Researcher: How does a small protein grip a site where greasy side chains lie beside positively charged arginines, one kind favoring burial and the other water or an acidic partner? The target is the molybdopterin synthase sulfur carrier subunit from a Planctomycetaceae bacterium, and the binder has 91 residues.

Target: MPRVFIPAPARDLTGGLVELDVEAVSVRRLIESLETRFPGFRDRVLEEGDLKPGLRIAIDGHISAMGLLSRLEPESEVHFLTAVGGG

Starting binder: NPANSPQVALLIKDGRITIAPSANVKPEDAALSPGDRRRLLDIVRRARGSEELKRRLEAAVGEIYRQKFPNAEVDVDVDGDEVIVWITLPQ

Modelled complex:
């Protein structure tokens, strides 16, 4: 089961949970599952159906150029990364 | 190594196809001709149920990409009216 690390802007919605396991075959599905469980989650990471400007997806420590369409494996670790704060 | 395999993702939704190549795939190698786009969109419109949709997309996408990449592997995920197709392009 993929493990998602909750971005700081959405941690109020998850009651402070930093990470959880979510069954999803793509990042797009992952976000929809999180929205169902935590209403409002989609709006914290998406803008008009796309990732918010400056937000990136990392899978297993690597930025994925496929973004929301990235495929997830059962052992995938998913992070939402921001350009804010200088990387 | 699956993490380094060249891939293309297609999102088919609302009569449109969005193409997202992985970083190690040239955009021209991922491109679909206007005819191929119409063919895939017609499959999505006409298929009855997710099993038929998966089967027909796997076949058609496979035909398209295997012309240039004979060992391409195709996987399809159907979620309501949204379809994602992954094409793995062997090195």
């Amino acid at each position: 089961m993929p493990r998602v690390f909750i971005p700081a802007p959405a941690r109020d919605l998850t009651g402070g949970l930093v990470e959880l396991d979510v069954e999803a075959v793509s990042v797009r599905r992952l976000i929809e599952s999180l929205e169902t469980r935590f209403p409002g989650f989609r709006d914290r990471v998406l803008e008009e159906g796309d990732l918010k400007p400056g937000l990136r997806i990392a899978i297993d420590g690597h930025i994925s150029a496929m973004g929301l369409l990235s495929r997830l494996e059962p052992e995938s670790e998913v992070h939402f990364l921001t350009a804010v704060g200088g990387g | 190594n699956p993490a380094n395999s060249p891939q293309v993702a297609l999102l088919i939704k609302d009569g449109r196809i969005t193409i997202a190549p992985s970083a190690n795939v040239k955009p021209e190698d991922a491109a679909l001709s206007p005819g191929d786009r119409r063919r895939l969109l017609d499959i999505v419109r006409r298929a009855r149920g997710s099993e038929e949709l998966k089967r027909r997309l796997e076949a058609a996408v496979g035909e398209i990409y295997r012309q240039k990449f004979p060992n391409a592997e195709v996987d399809v995920d159907v979620d309501g009216d949204e379809v994602i197709v992954w094409i793995t392009l062997p090195q």

Modeller: The starting binder lays its sheet against the target's Met66 and Leu69, with acidic residues facing the target's Arg28, Arg29 and Arg71. All structures here are computed, and every effect on binding is a prediction, not a measurement. Each step is compared with the template, the best design so far.

Researcher: The binder's Ala9, on the first strand, rests against the target's Leu69. Is A9I likely to make the binder stickier?

Modeller: No, likely far less sticky. No reliable bound arrangement emerges, so the new contacts are unknown. Possibly the space beside Leu69 is too tight for a branched side chain.

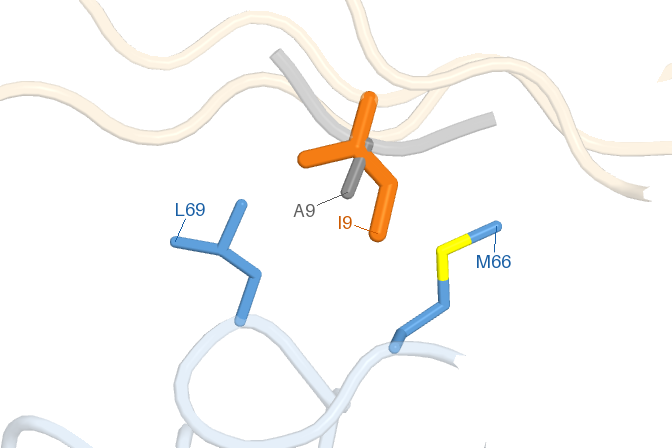
A9I near the target's Met66 and Leu69, with the old side chain gray, the new one orange and target residues blue. Here and below, any dashes link polar atoms that lie close in one sampled model; only those that persist from model to model count as bonds in the text.

Researcher: The binder's loop residue Ser22 lies against the target's Met66, and its Val78 makes a backbone hydrogen bond to the target's Arg29. Does S22I with V78Y sacrifice binding strength?

Modeller: Yes, a great deal of predicted strength is sacrificed, and the binder's placement becomes uncertain. Both substitutions add bulk, and either could be responsible.

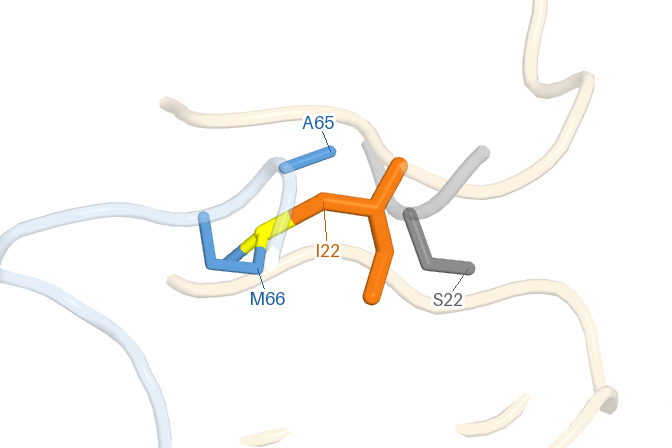
S22I beside the target's Ala65 and Met66.

Researcher: The binder's Lys13 sits near the like charge of the target's Arg28, and its Ile84 touches the target's Leu69. Which direction does binding move with K13R and I84R?

Modeller: Sharply downward in the prediction, with no trustworthy complex to inspect. Arg13 keeps the positive charge and Arg84 adds another in place of a hydrophobic contact, which plausibly suits neither Arg28 nor Leu69.

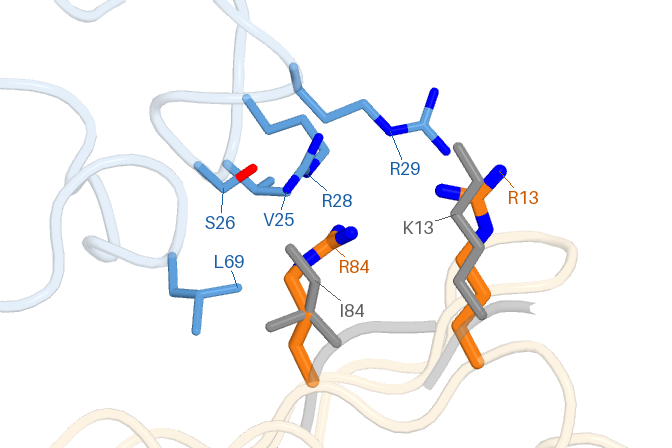
I84R and K13R with the target's Val25, Ser26, Arg28, Arg29 and Leu69.

Researcher: The binder's Ala9 contacts the target's Leu69, while its Glu82 forms a salt bridge with the target's Arg28. If we introduce A9I with E82P, should we expect improvement?

Modeller: No, expect a steep decline, again without a dependable bound structure. Proline cannot form that salt bridge and tends to disrupt strands, but A9I already fares badly alone, so the proline's share is unknown.

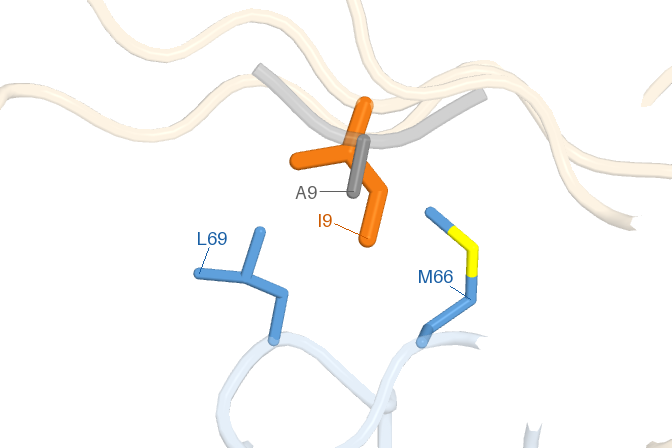
A9I next to the target's Met66 and Leu69.

Researcher: The binder's Gln7, on the first strand, leans on the target's Met66. Is Q7L likely to make it stickier?

Modeller: No, likely about unchanged, so the template stays. Leu7 only grazes Met66. The binder's Ser22 loses that methionine while its Pro6 and Ala9 pick it up, and Pro6 also reaches the target's Arg71. The gains and losses seem to cancel.

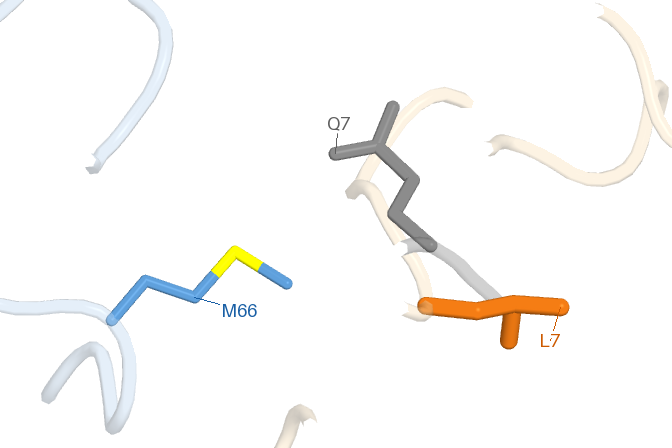
Q7L beside the target's Met66.

Researcher: Now Q7L comes with I84W, changing binder residues that touch the target's Met66 and Leu69, respectively. Does the pair sacrifice strength?

Modeller: Yes, predicted strength is sacrificed, and the docking is unresolved. Since Q7L alone is about neutral, suspicion falls on Trp84, whose large ring may not fit where isoleucine does.

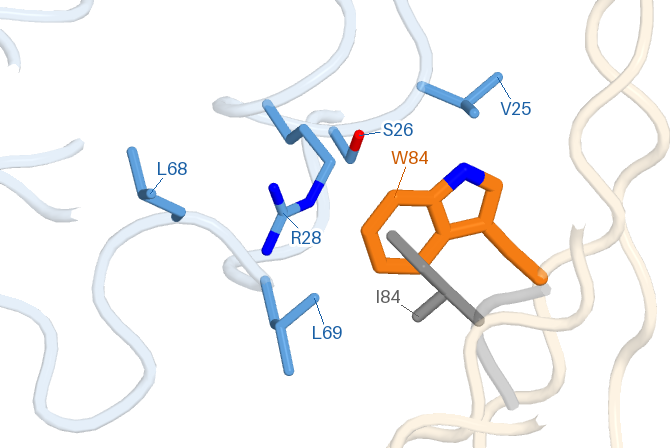
I84W with the target's Val25, Ser26, Arg28, Leu68 and Leu69.

Researcher: The binder's Leu11 meets the target's Leu69, and its Asp75 lies along the target's Arg71 in a salt bridge. Which way does binding move with L11K and D75Q?

Modeller: Far downward, as modelled, with no convincing placement. One substitution puts a charge at a hydrophobic contact and the other removes half of an ion pair. Either could be costly.

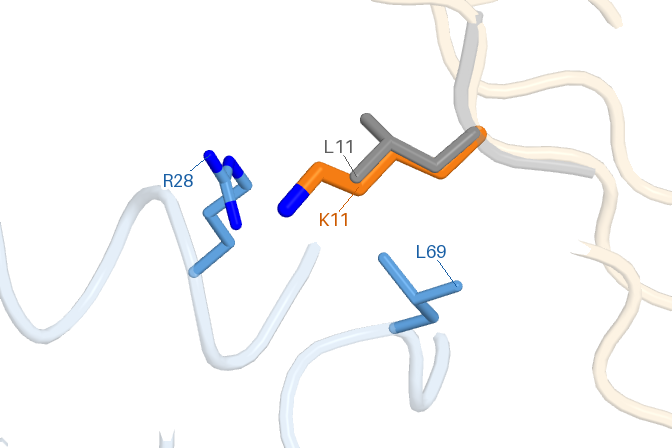
L11K near the target's Arg28 and Leu69, with the variant laid onto the earlier design's pose.

Researcher: The binder's Ala20, on the second strand, only brushes the target's Met66 and Leu69. Should we expect improvement from A20K?

Modeller: Yes, improvement is expected, and this becomes the template. Lys20 settles against Met66. Its long hydrocarbon stem probably covers surface that alanine hardly reaches, while its charged tip can stay in water.

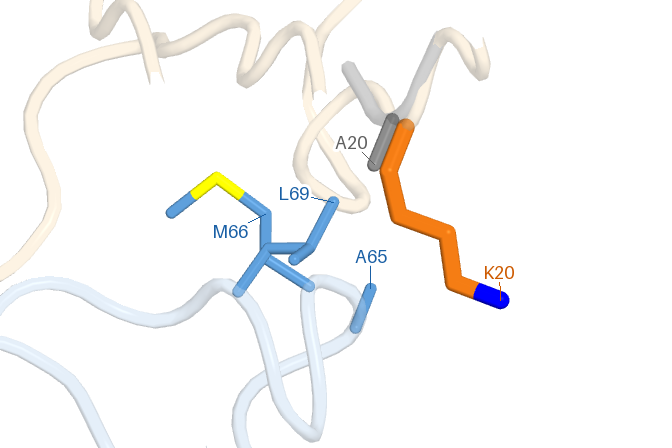
A20K with the target's Ala65, Met66 and Leu69.

Researcher: The binder's loop residue Ala23 skims the target's Ala65, and its Asp75 pairs with the target's Arg71. Are A23P and D75E likely to make it stickier?

Modeller: No, likely less sticky. Pro23 gains firmer contact with Ala65 and Glu75 keeps the salt bridge, but the binder's Ser22 loses the target's Met66. Proline may constrain the loop awkwardly, though the contacts do not settle the cause.

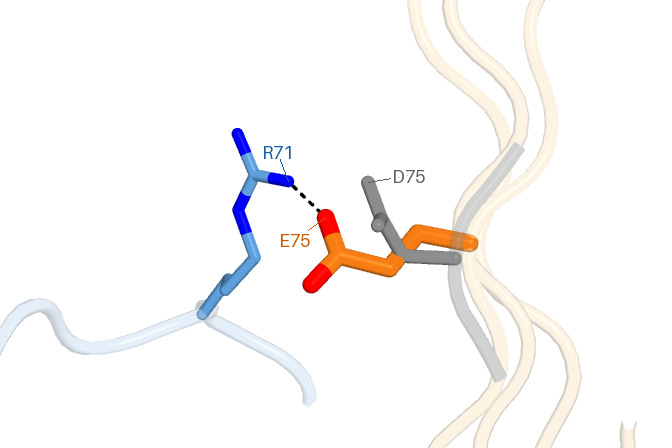
D75E beside the target's Arg71.

Researcher: The binder's Ala9 sits against the target's Leu69, and its Ser22 against the target's Met66. Does A9V with S22Q sacrifice strength?

Modeller: Yes, computed strength falls. Val9 touches both Met66 and Leu69, and Gln22 stays on Met66, but the binder's Gln7 loses it. Added bulk may shift the fit, although this step cannot say which substitution matters.

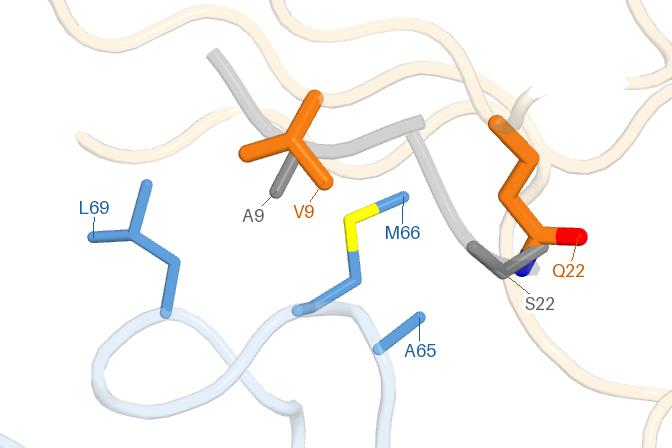
A9V and S22Q with the target's Ala65, Met66 and Leu69.

Researcher: Next S22Q, at that same Met66 contact, comes with R38E. The binder's Arg38 is on its first helix and has no lasting target contact. Which direction does binding move?

Modeller: Upward in the prediction, and both substitutions enter the template. Gln22 keeps Met66 and hydrogen-bonds to the target's Ser64 and the backbone of its Ala65. The binder's Pro6 and Ala9 gain Met66 as Gln7 loses it, and Pro6 moves against the target's Arg71 as Asp75 eases away.

The new hydrogen bonds are an appealing explanation. However, Glu38, though it makes no steady contact, leaves the binder more negative opposite an arginine-rich site, so the credit stays undivided.

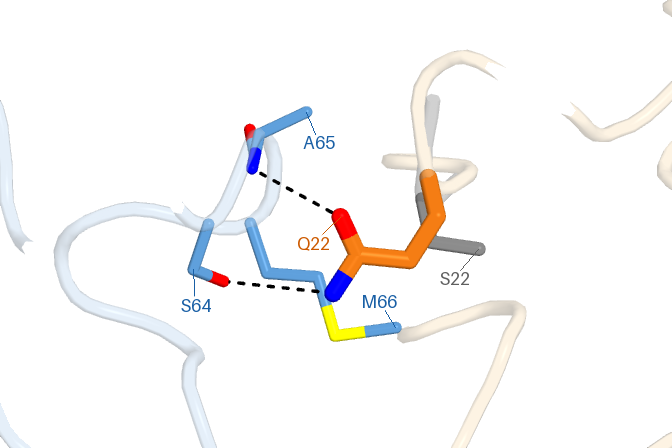
S22Q with the target's Ser64, Ala65 and Met66.

Researcher: On the third strand, the binder's Asp77 touches the target's Val25 and forms a salt bridge with its Arg29, which the binder's Asp79 also lies against. Should we expect improvement from D77E with D79L?

Modeller: No, expect a large decline. Leu79 contacts Val25 and Arg29, but Glu77 holds nothing steadily. The binder also loses Val78's backbone bond to Arg29, Ile84's contact with the target's Leu69 and Trp86's with the target's Ser70. The short acids may be keeping this strand aligned.

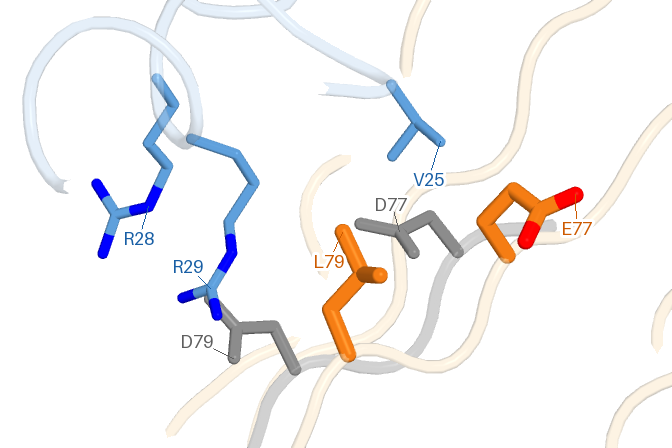
D79L and D77E with the target's Val25, Arg28 and Arg29.

Researcher: The binder's Ala9 now touches both Met66 and Leu69 of the target. Is A9V alone likely to make it stickier?

Modeller: No, likely much less sticky. Val9 keeps both partners, but the binder's Pro6 loses Met66 and its Gln22 loses the bond to the target's Ala65 backbone. Valine may wedge the surfaces apart, which fits the result with isoleucine here.

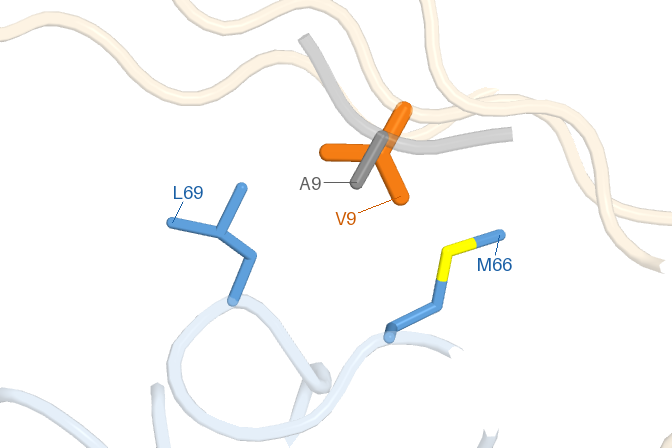
A9V against the target's Met66 and Leu69.

Researcher: The binder's Ala3, in its opening loop, has no steady partner, and its Glu82 pairs with the target's Arg28. Does A3H with E82D sacrifice strength?

Modeller: No, predicted strength improves, and both join the template. Asp82 keeps the salt bridge and also nestles against Arg28. His3 finds no steady partner, and the binder's Trp86 loses the target's Val25. The shorter acid may fit more snugly, but neither substitution is tested alone.

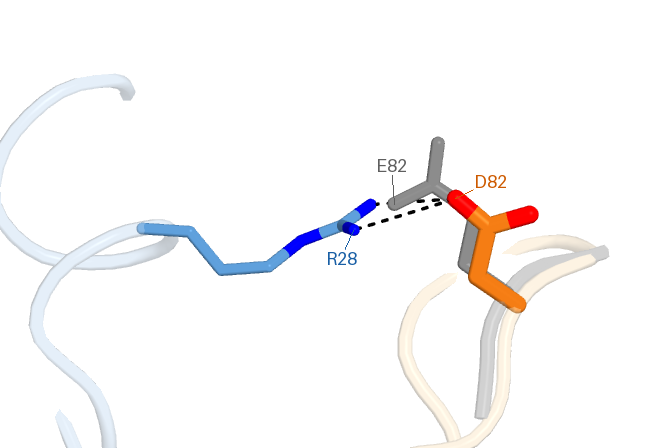
E82D beside the target's Arg28.

Researcher: The binder's Gln7 now just grazes the target's Met66, and its Pro21, on the second strand, grazes the target's Ala65. Which way does binding move with Q7N and P21K?

Modeller: Upward, as computed, and both are carried forward. Asn7 still only brushes Met66, and Lys21 lightly meets Ala65 and Met66. The binder's Trp86 regains the target's Val25, while its Ala9 loses Met66. These small shifts do not clearly explain the gain.

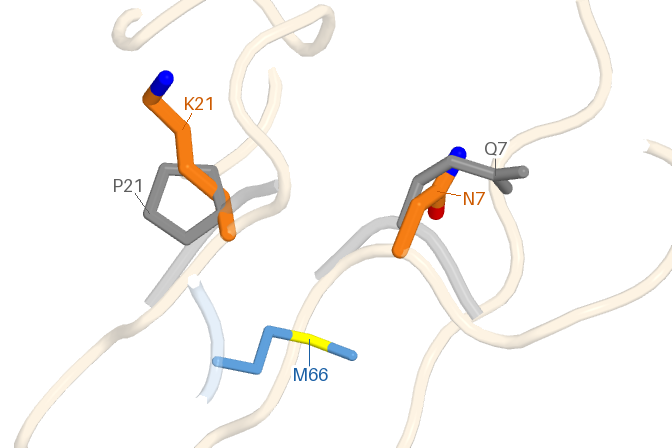
P21K and Q7N near the target's Met66.

Researcher: The binder's Gln22 lies on the target's Ser64 and Met66, hydrogen-bonding to Ser64 and the Ala65 backbone. Its Trp86 covers the target's Val25, Ser26, Ser70 and Arg71 and bonds to the Leu69 backbone. Should we expect improvement from Q22N with W86F?

Modeller: No, expect a severe decline. Asn22 only skims Ala65 and Met66, and Phe86 keeps just Arg71. Asparagine is probably too short for glutamine's hydrogen bonds, and phenylalanine lacks both tryptophan's breadth and its ring NH. Either loss could dominate.

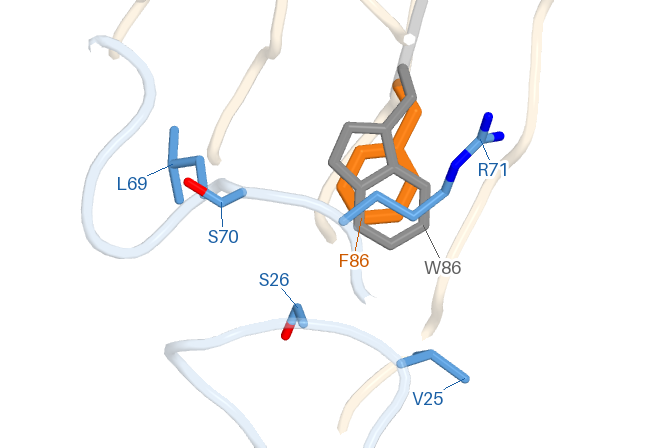
W86F with the target's Val25, Ser26, Leu69, Ser70 and Arg71.

Researcher: Which design is best overall?

Modeller: The one carrying A3H, Q7N, A20K, P21K, S22Q, R38E and E82D. It is predicted to bind far better than the start, with a confidently modelled interface.

Final binder: NPHNSPNVALLIKDGRITIKKQANVKPEDAALSPGDRERLLDIVRRARGSEELKRRLEAAVGEIYRQKFPNAEVDVDVDGDDVIVWITLPQ

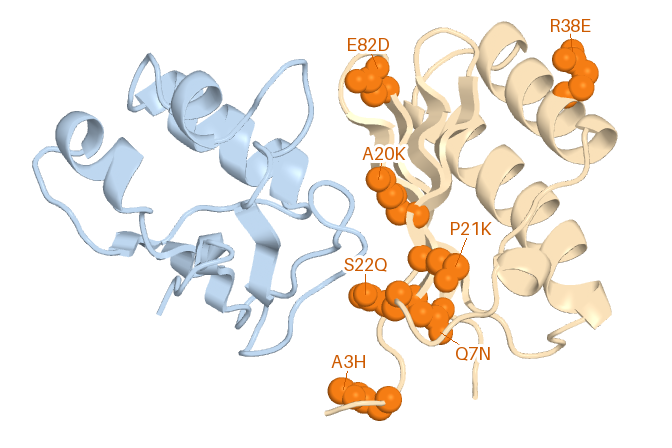
The whole final complex, with the target pale blue, the binder pale orange and side chains that differ from the start as orange spheres.

Researcher: What does this target want from a binder?

Modeller: The predictions favor a close hydrophobic fit around the target's Leu69, using a small Ala9 with Leu11 and Ile84 on the binder. They favor reach at binder positions 20 and 22: a lysine across the target's Met66 and Leu69, and a glutamine bonding to its Ser64 and Ala65. The binder's Trp86 supplies a broad ring and a hydrogen bond to the Leu69 backbone.

Around these, they favor short acids on the binder facing the target's arginines: Asp75 for Arg71, Asp77 for Arg29, and Asp79 and Asp82 for Arg28, with Val78's backbone also holding Arg29.

The clearest thing to avoid is branched bulk at binder position 9. On the weaker evidence of paired substitutions, the predictions also disfavor positive charge at 11 or 84, a large ring at 84, lengthening or removing the acids at 75, 77 and 79, and shrinking the side chains at 22 and 86.